Designing a nanobody against a DUF559 protein

The target was a DUF559 domain-containing protein from Devosia sp. Root635. Its site centered on a helix bearing both acidic and hydrophobic side chains, together with a neighboring strand and loop arginines.

Target sequence: MRRQPTEAESKLWLLLRDRRFVNHKFRRQVPIGPYIADFACYASKLIVEADGSQHIESQRDIVRDAELARRGFRLLRLRNDHIFTRPDDILEAIWTALHTSETQ

Starting binder, a 122-residue nanobody: QVQLQESGGGLVQAGGSLRLSCAVSGSLSGIRRMGWYRQAPGKQREFVASILSSGITLYRDSVKGRFTISRDNAKNTVYLQMNSLKPEDTAVYYCNAARRTSDDIFDRKYYWGQGTQVTVSS

The two are predicted to dock like this:
Amino acid sequence: MRRQPTEAESKLWLLLRDRRFVNHKFRRQVPIGPYIADFACYASKLIVEADGSQHIESQRDIVRDAELARRGFRLLRLRNDHIFTRPDDILEAIWTALHTSETQ
Amino acid sequence: QVQLQESGGGLVQAGGSLRLSCAVSGSLSGIRRMGWYRQAPGKQREFVASILSSGITLYRDSVKGRFTISRDNAKNTVYLQMNSLKPEDTAVYYCNAARRTSDDIFDRKYYWGQGTQVTVSS
């Protein structure tokens, strides 16, 4: 898959790659079944994706999310505007998601 | 609630250093991160640095390598060490904290200090 990353995806990748999440390596453009995840950490089964604001969830998104969940992945969608304006919120959300599997 | 009080601002020549402090009082339950934002006249408030309770830090790209955020848990104080200051660092600096208000990781309440002026002369 060779889609050019958005500005938000590029910023998010820099946050994820900076090794601040010790033992939680993220990879880009990760094939999971019939889908490609923007970023995934296999160790924690967490998918992180930049998402545009004001989306109405489509039937394809619902089916995709269910399939990813069936394969054991959790999906964290992060608003594009917050990635630029509130990166501390983004950092906290990712950290919390990486460390909350026991508290469901 | 949580109260935040900044100190340490002032006037400094370019290339100089300042250390900002943020004293934290009140109920600290649920506070997961603290940090600094800044706002210059006529501009939007912008992120500067943050530290999570885990110790993980994040910096705005333009200050990375020059600024260091740290925390003294015994004093309930967060610091911003600002080195190699530039005129574009001139702003009011606000201490910020976020409390998680539910199991939803996006539900937060924000707390802000009153701000401390930093002025960097050329």

All structures and effects on binding were computed predictions, not measurements. Residues are numbered sequentially along each chain, without an antibody numbering scheme.

In the starting model, binder Arg33 (CDR1) and Arg108 (CDR3) engaged the target's acidic patch of Asp88, Asp89 and Glu92, while CDR2 covered target Leu91 and Trp95. Each step mutated the working design, meaning the best binder so far, initially the starting nanobody.

1. The mutant Leu52Ile/Tyr110Asp was classified, by prediction, as strongly affinity-reducing. Binder Leu52 had rested on target Leu91 and Trp95, while binder Tyr110 had lain against target Arg86 and hydrogen-bonded to Asp89. The mutant could not be placed reliably on the target, so the effects of altered branching and added charge could not be separated.

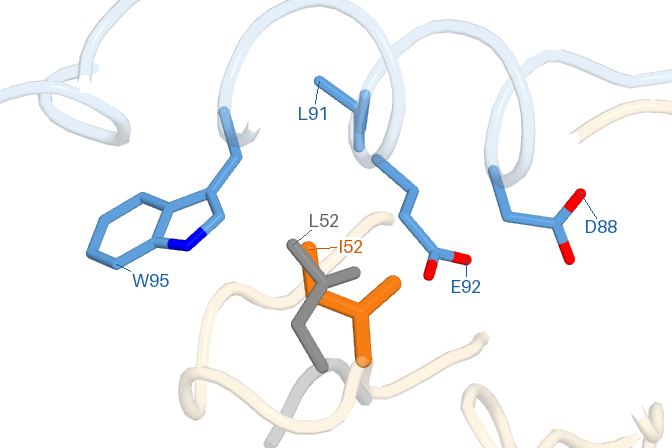
Leu52Ile near target Asp88, Leu91, Glu92 and Trp95, with the old side chain gray, the new one orange and target residues blue. Dashes in these pictures mark polar contacts in a single prediction; some don't hold up in repeat predictions, and the text doesn't count them.

2. The binder with Arg33Tyr/Ile56Leu was expected to bind far less avidly than the working design. Binder Arg33 had formed salt bridges across the acidic patch, and Ile56 in CDR2 had touched target Arg20, Phe21 and Leu91. No dependable complex emerged, plausibly in part because nothing replaced the lost positive charge.

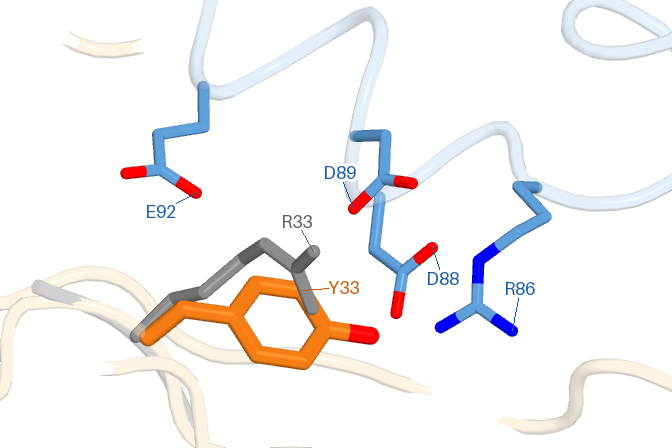
Arg33Tyr overlaid on the earlier pose, with target Arg86, Asp88, Asp89 and Glu92.

3. Should the binder carry Arg32Lys/Arg33Lys, its affinity was predicted to fall steeply. Both CDR1 arginines had contacted target Glu92, with binder Arg33 also reaching target Asp88 and Asp89. Charge was conserved, yet the binding mode became uncertain, suggesting that lysine could not reproduce the hydrogen bonding of arginine's broad guanidinium group.

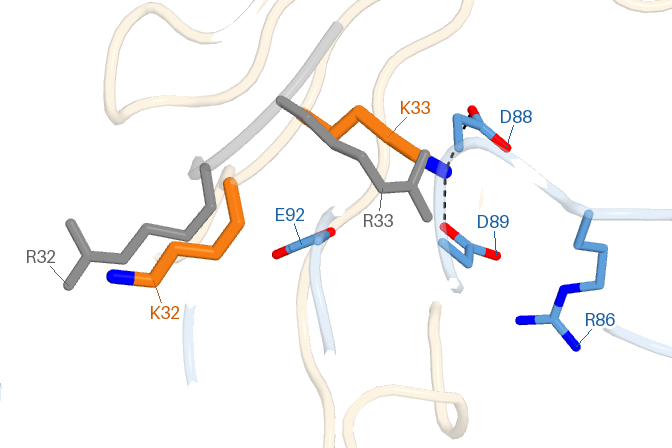
Arg32Lys/Arg33Lys beside target Arg86, Asp88, Asp89 and Glu92.

4. Introduced into CDR2, Ser50Arg/Ile56Glu was a large setback for predicted binding. Binder Ser50 had only grazed target Asp88, and binder Ile56 had met the nonpolar target residues Phe21 and Leu91. Arginine may have been too bulky, or glutamate costly to bury, but no trustworthy structure was available to decide.

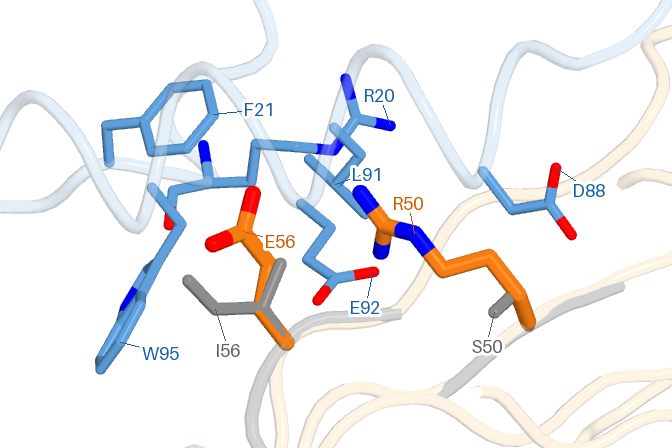
Ser50Arg/Ile56Glu overlaid on the earlier pose, with target Arg20, Phe21, Asp88 and Leu91.

5. For Arg33Lys/Ser54Ala, the computed classification was strongly affinity-reducing. Binder Ser54 in CDR2 had hydrogen-bonded to target Trp95 through a hydroxyl that alanine lacks, and lysine again shortened the binder's reach toward the acidic patch. As in step 3, docking was uncertain, which cast suspicion on the shared Arg33Lys without isolating it.

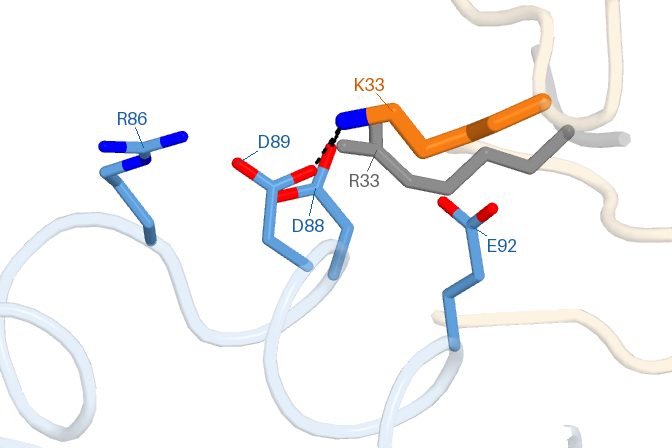
Arg33Lys with target Arg86, Asp88, Asp89 and Glu92.

6. With Leu58Phe/Arg108Lys, the binder was predicted to hold the target much less tightly than the working design did. Binder Leu58 in CDR2 had fitted against target Pro87 and Leu91, and binder Arg108 had formed salt bridges with target Asp89 and Glu92. No clear arrangement replaced these contacts; the larger ring or the shorter cation might have been responsible.

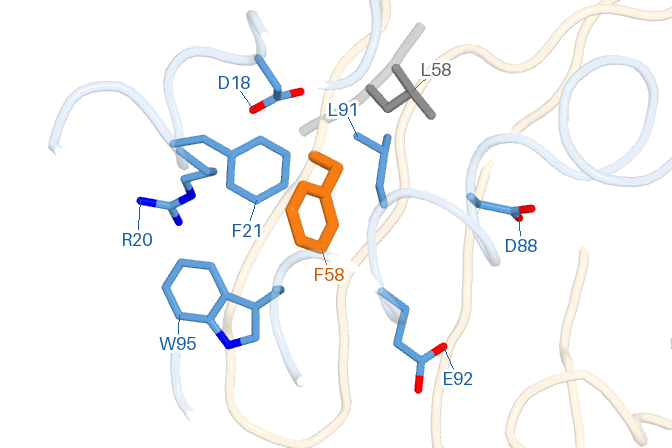
Leu58Phe among target Arg20, Phe21, Asp88, Leu91 and Trp95.

7. Were the binder to carry Ile56Val/Leu58Glu, its affinity was expected to drop sharply. Both original side chains had converged on target Leu91, and the mutant found no convincing position. Trimming one and charging the other probably weakened this hydrophobic cluster, with the carboxylate also liable to repel target Asp88.

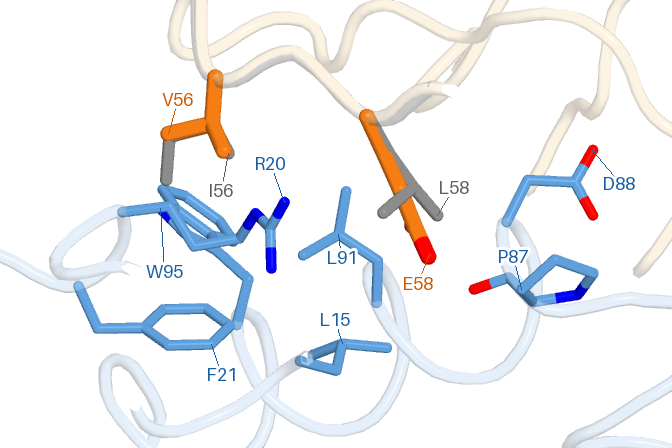
Ile56Val/Leu58Glu overlaid on the earlier pose, with target Phe21, Pro87, Asp88 and Leu91.

8. In this binder, Leu52Phe/Ile56Leu was a major setback for modelled binding. The original pair had together covered target Phe21, Leu91 and Trp95. Both replacements were hydrophobic, yet the complex became poorly defined, suggesting that side-chain shape mattered on this surface too.

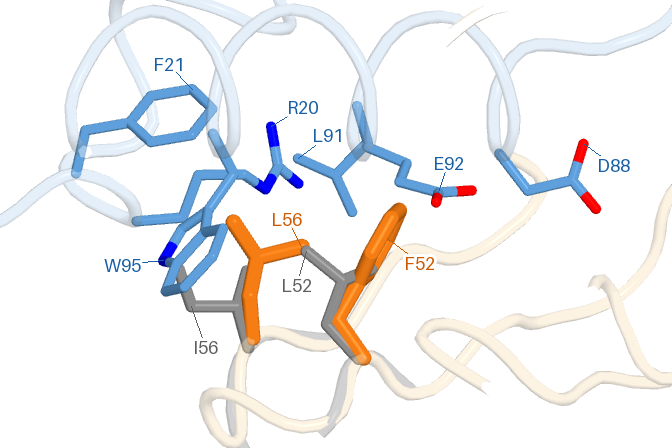
Leu52Phe/Ile56Leu overlaid on the earlier pose, with target Arg20, Phe21, Leu91 and Trp95.

9. The CDR3 mutant Arg108Met/Tyr110Asp was predicted to be affinity-enhancing. Binder Met108 gave up the arginine's salt bridges to target Asp89 and Glu92 and made no lasting contact. Binder Asp110 exchanged the tyrosine's packing and hydrogen bond for a salt bridge with target Arg86. Elsewhere, a salt bridge to target Glu92 passed from binder Arg33 to Arg32, and binder Ser50 gained a hydrogen bond to target Asp88. Pairing with target Arg86 plausibly helped, but Tyr110Asp had also been present in step 1, so any benefit depended on context. Both mutations entered the working design.

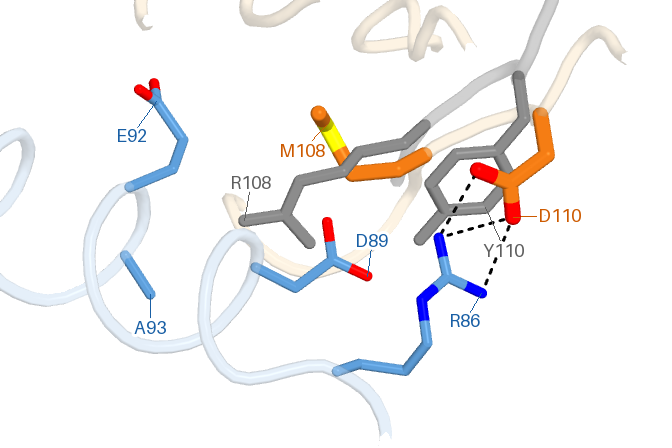
Arg108Met/Tyr110Asp with target Arg86, Asp89, Glu92 and Ala93.

10. The binder with Leu52Val/Leu58Lys was expected to bind far less avidly than the new working design. There, binder Leu52 had touched target Leu91 and Glu92, and binder Leu58 had nestled among target Leu15, Pro87, Asp88 and Leu91. The mutant's placement was unreliable, perhaps because valine fell short or lysine brought charge into a largely nonpolar niche.

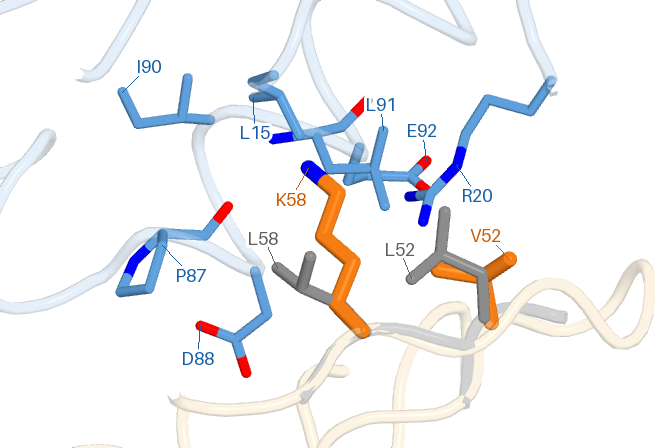
Leu52Val/Leu58Lys overlaid on the earlier pose, with target Leu15, Pro87, Leu91 and Glu92.

11. Should the binder carry Ser54Ile/Ile105Leu, a large fall in affinity was predicted. Binder position 54 moved from the edge of target Trp95 to Arg86 and Asp89, while CDR3 position 105 left target Ala93 and Thr96 for Asp88 and Leu91. The binder had shifted, and these new contacts apparently did not repay losses such as the hydrogen bond from its Ser50 to target Asp88.

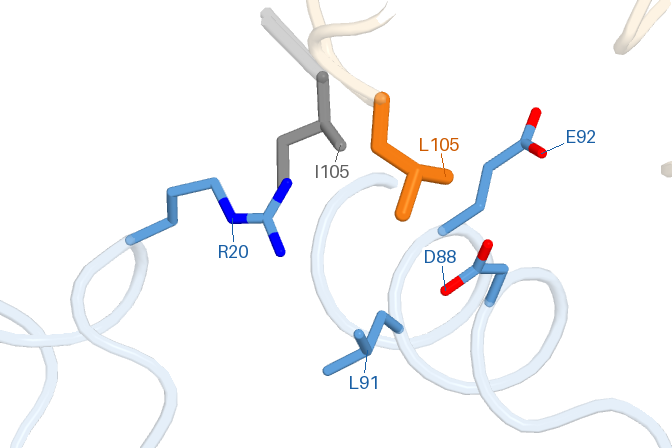
Ile105Leu with target Arg20, Asp88, Leu91 and Glu92, the old binder overlaid on the new pose.

12. Introduced into the working design, Arg33Tyr/Met108Phe was a severe setback for computed binding. Binder Arg33 had paired with target Asp88 and Asp89, whereas binder Met108 had no stable partner. No credible complex formed, and the parallel with step 2 pointed toward the uncompensated loss of those salt bridges.

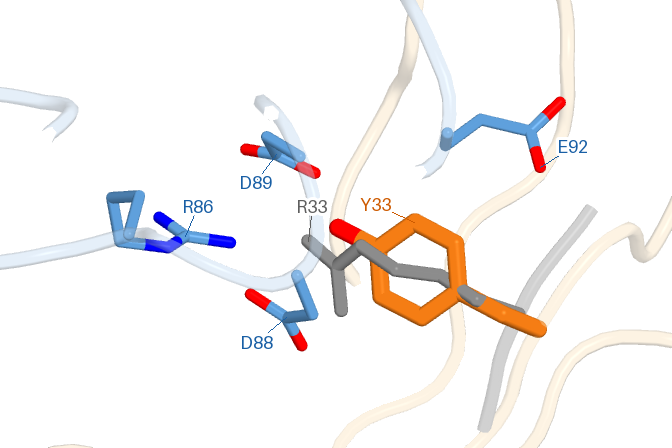
Arg33Tyr superposed on the earlier pose, beside target Arg86, Asp88, Asp89 and Glu92.

13. The prediction classed Ser54Arg/Ile105Pro as strongly affinity-reducing. Binder Ser54 had only brushed target Trp95, while binder Ile105 had lain on the target helix at Ala93 and Thr96. Proline may have distorted CDR3, or arginine crowded CDR2, but the modelled complex was too uncertain to show either.

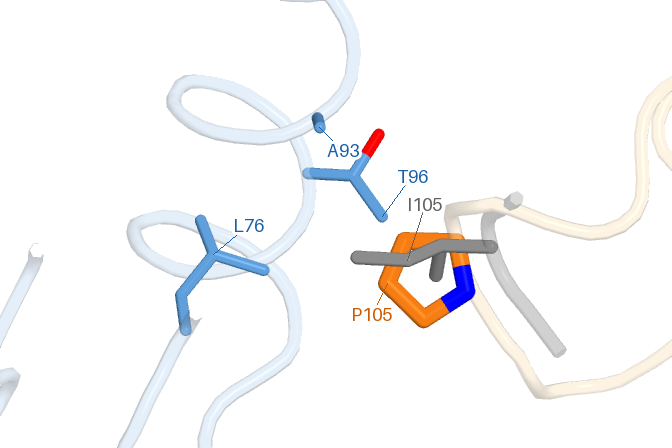
Ile105Pro near target Leu76, Ala93 and Thr96.

14. Carrying Arg32Lys/Asn96Val, the binder was expected to bind much more weakly than the working design. Binder Arg32 had made a salt bridge with target Glu92, and binder Asn96, at the base of CDR3, had lightly touched target Arg86 and Asp88. Docking was unresolved; lysine may have paired less well, or nonpolar valine may have suited its charged surroundings poorly.

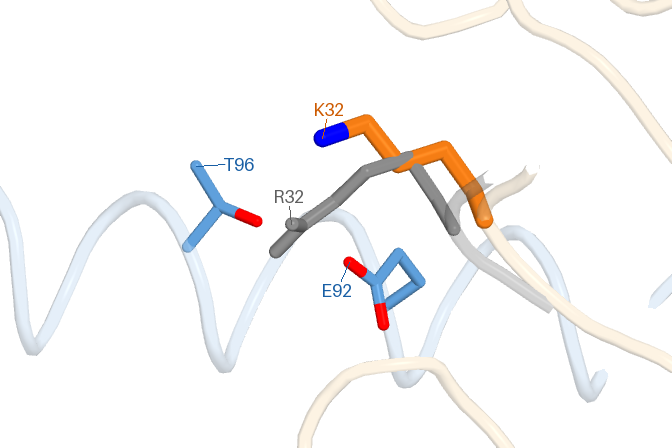
Arg32Lys beside target Glu92 and Thr96.

15. With Ser50Asn/Thr57Tyr in CDR2, affinity was predicted to fall. Binder Ser50 had hydrogen-bonded to target Asp88, and the backbone of binder Thr57 to target Arg20. The mutant docked differently, its Asn50 merely skimming target Thr96 and Thr100 and its Tyr57 finding no consistent partner. The original hydrogen bonds may therefore have helped orient the binder.

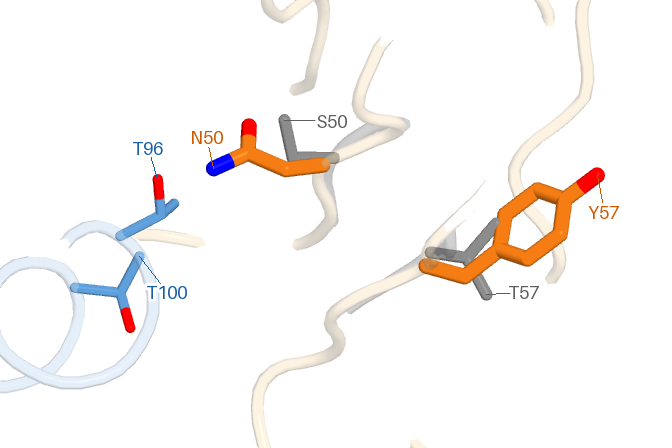
Ser50Asn/Thr57Tyr with target Thr96 and Thr100, the old binder overlaid on the new pose.

16. Placed in this binder, Leu58Tyr/Asn96Pro was a large predicted setback for binding. Tyrosine was possibly too big for the leucine's niche by target Leu15, Pro87 and Leu91. Binder Asn96 had little contact to lose, but proline could have disturbed the backbone leading into CDR3. Without a well-defined complex, both explanations remained tentative.

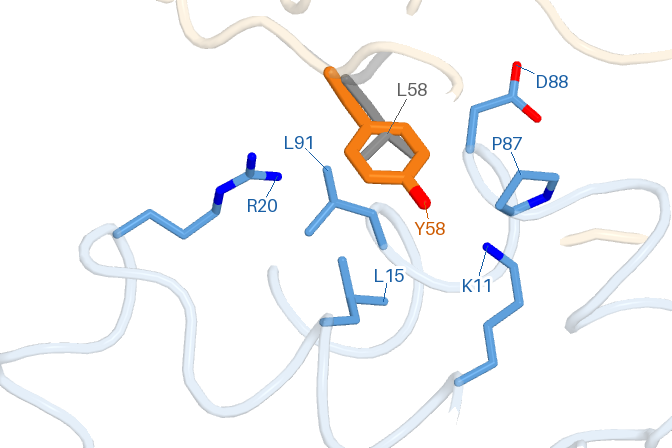
Leu58Tyr overlaid on the earlier pose, with target Leu15, Pro87, Asp88 and Leu91.

17. The mutant Arg33Pro/Ile105Val was computed to be strongly affinity-reducing. In a different binding orientation, binder position 33 left target Asp88 and Asp89 for Glu92 and Trp95, and binder position 105 left target Ala93 and Thr96 for Val22. Depriving the aspartates of their cationic partner may have released an anchor.

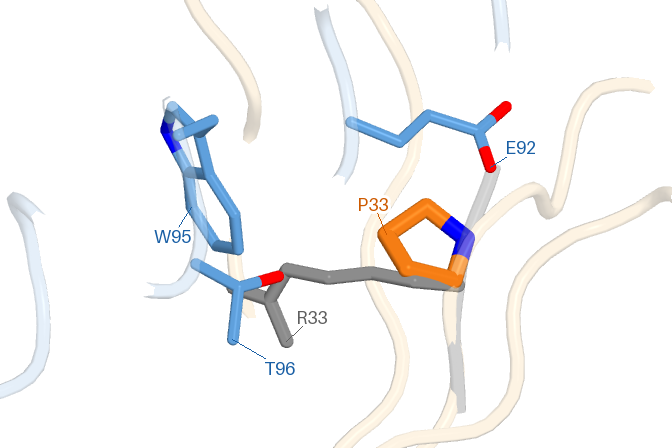
Arg33Pro with target Glu92, Trp95 and Thr96, the old binder overlaid on the new pose.

18. The binder with Arg33Ser/Asn96Arg was predicted to bind more avidly than the working design. Binder Ser33 scarcely reached target Asp88 and Asp89, but binder Arg96, replacing a marginal contact, took over both salt bridges, despite likewise lying near positive target Arg86. Binder Ile105 gained contact with target Ala97, while framework Tyr37 lost its hold on target Arg86. Unlike earlier replacements of binder Arg33, this one came with another arginine for the aspartates, which probably explained the difference, although neither mutation was tested alone. Both were kept.

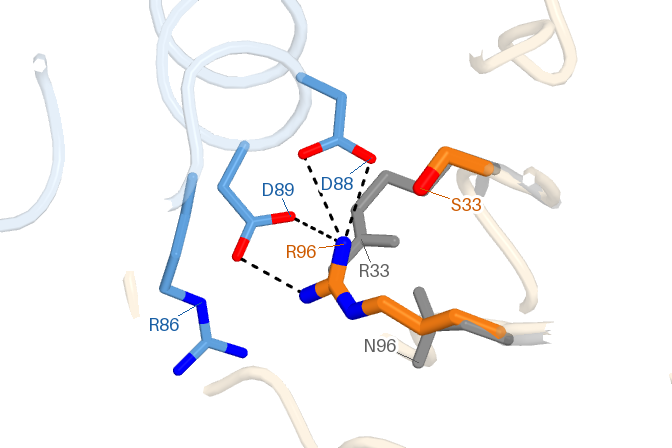
Arg33Ser/Asn96Arg with target Arg86, Asp88 and Asp89.

The best design overall carried Arg33Ser/Asn96Arg/Arg108Met/Tyr110Asp, from steps 9 and 18. Its predicted binding was far better than that of the starting nanobody, and its interface was modelled with moderate confidence.

Final sequence: QVQLQESGGGLVQAGGSLRLSCAVSGSLSGIRSMGWYRQAPGKQREFVASILSSGITLYRDSVKGRFTISRDNAKNTVYLQMNSLKPEDTAVYYCRAARRTSDDIFDMKDYWGQGTQVTVSS

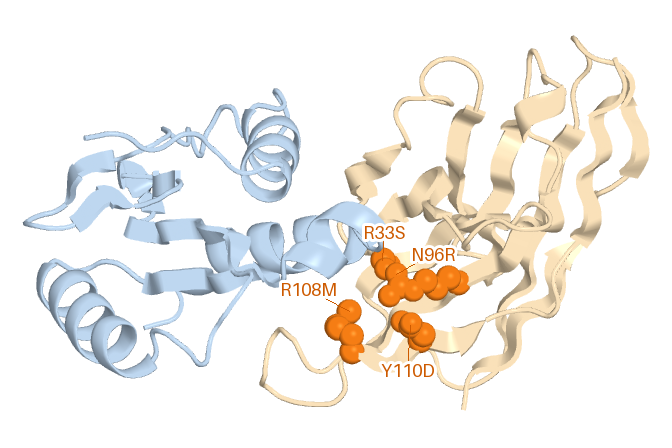
The final complex, with the target pale blue, the binder pale orange and side chains that differ from the start as orange spheres.

Against this target, the predictions favored matched charges bordered by closely fitting hydrophobic groups. Target Asp88 and Asp89 called for an arginine, supplied in the best design from binder position 96 with serine at 33. Target Glu92 paired with binder Arg32 and Arg100, and target Arg86 with binder Asp110. Hydroxyls on binder Tyr37 and Ser50 hydrogen-bonded to target Asp88, and the backbone of binder Thr57 to target Arg20.

For packing, the favored design kept aliphatic side chains at binder positions 52, 56 and 58 over target Pro87, Leu91 and Trp95, assisted by framework Phe47. Binder Ile105 lay along the helix, and Phe106 covered target Leu76 and Leu78 on the strand. Because mutations came in pairs, individual preferences remained inferences. The predictions argued against leaving the target aspartates without an arginine, exchanging interface arginines for lysines, putting charges or aromatic rings into the aliphatic CDR2 cluster, and introducing proline at the interface.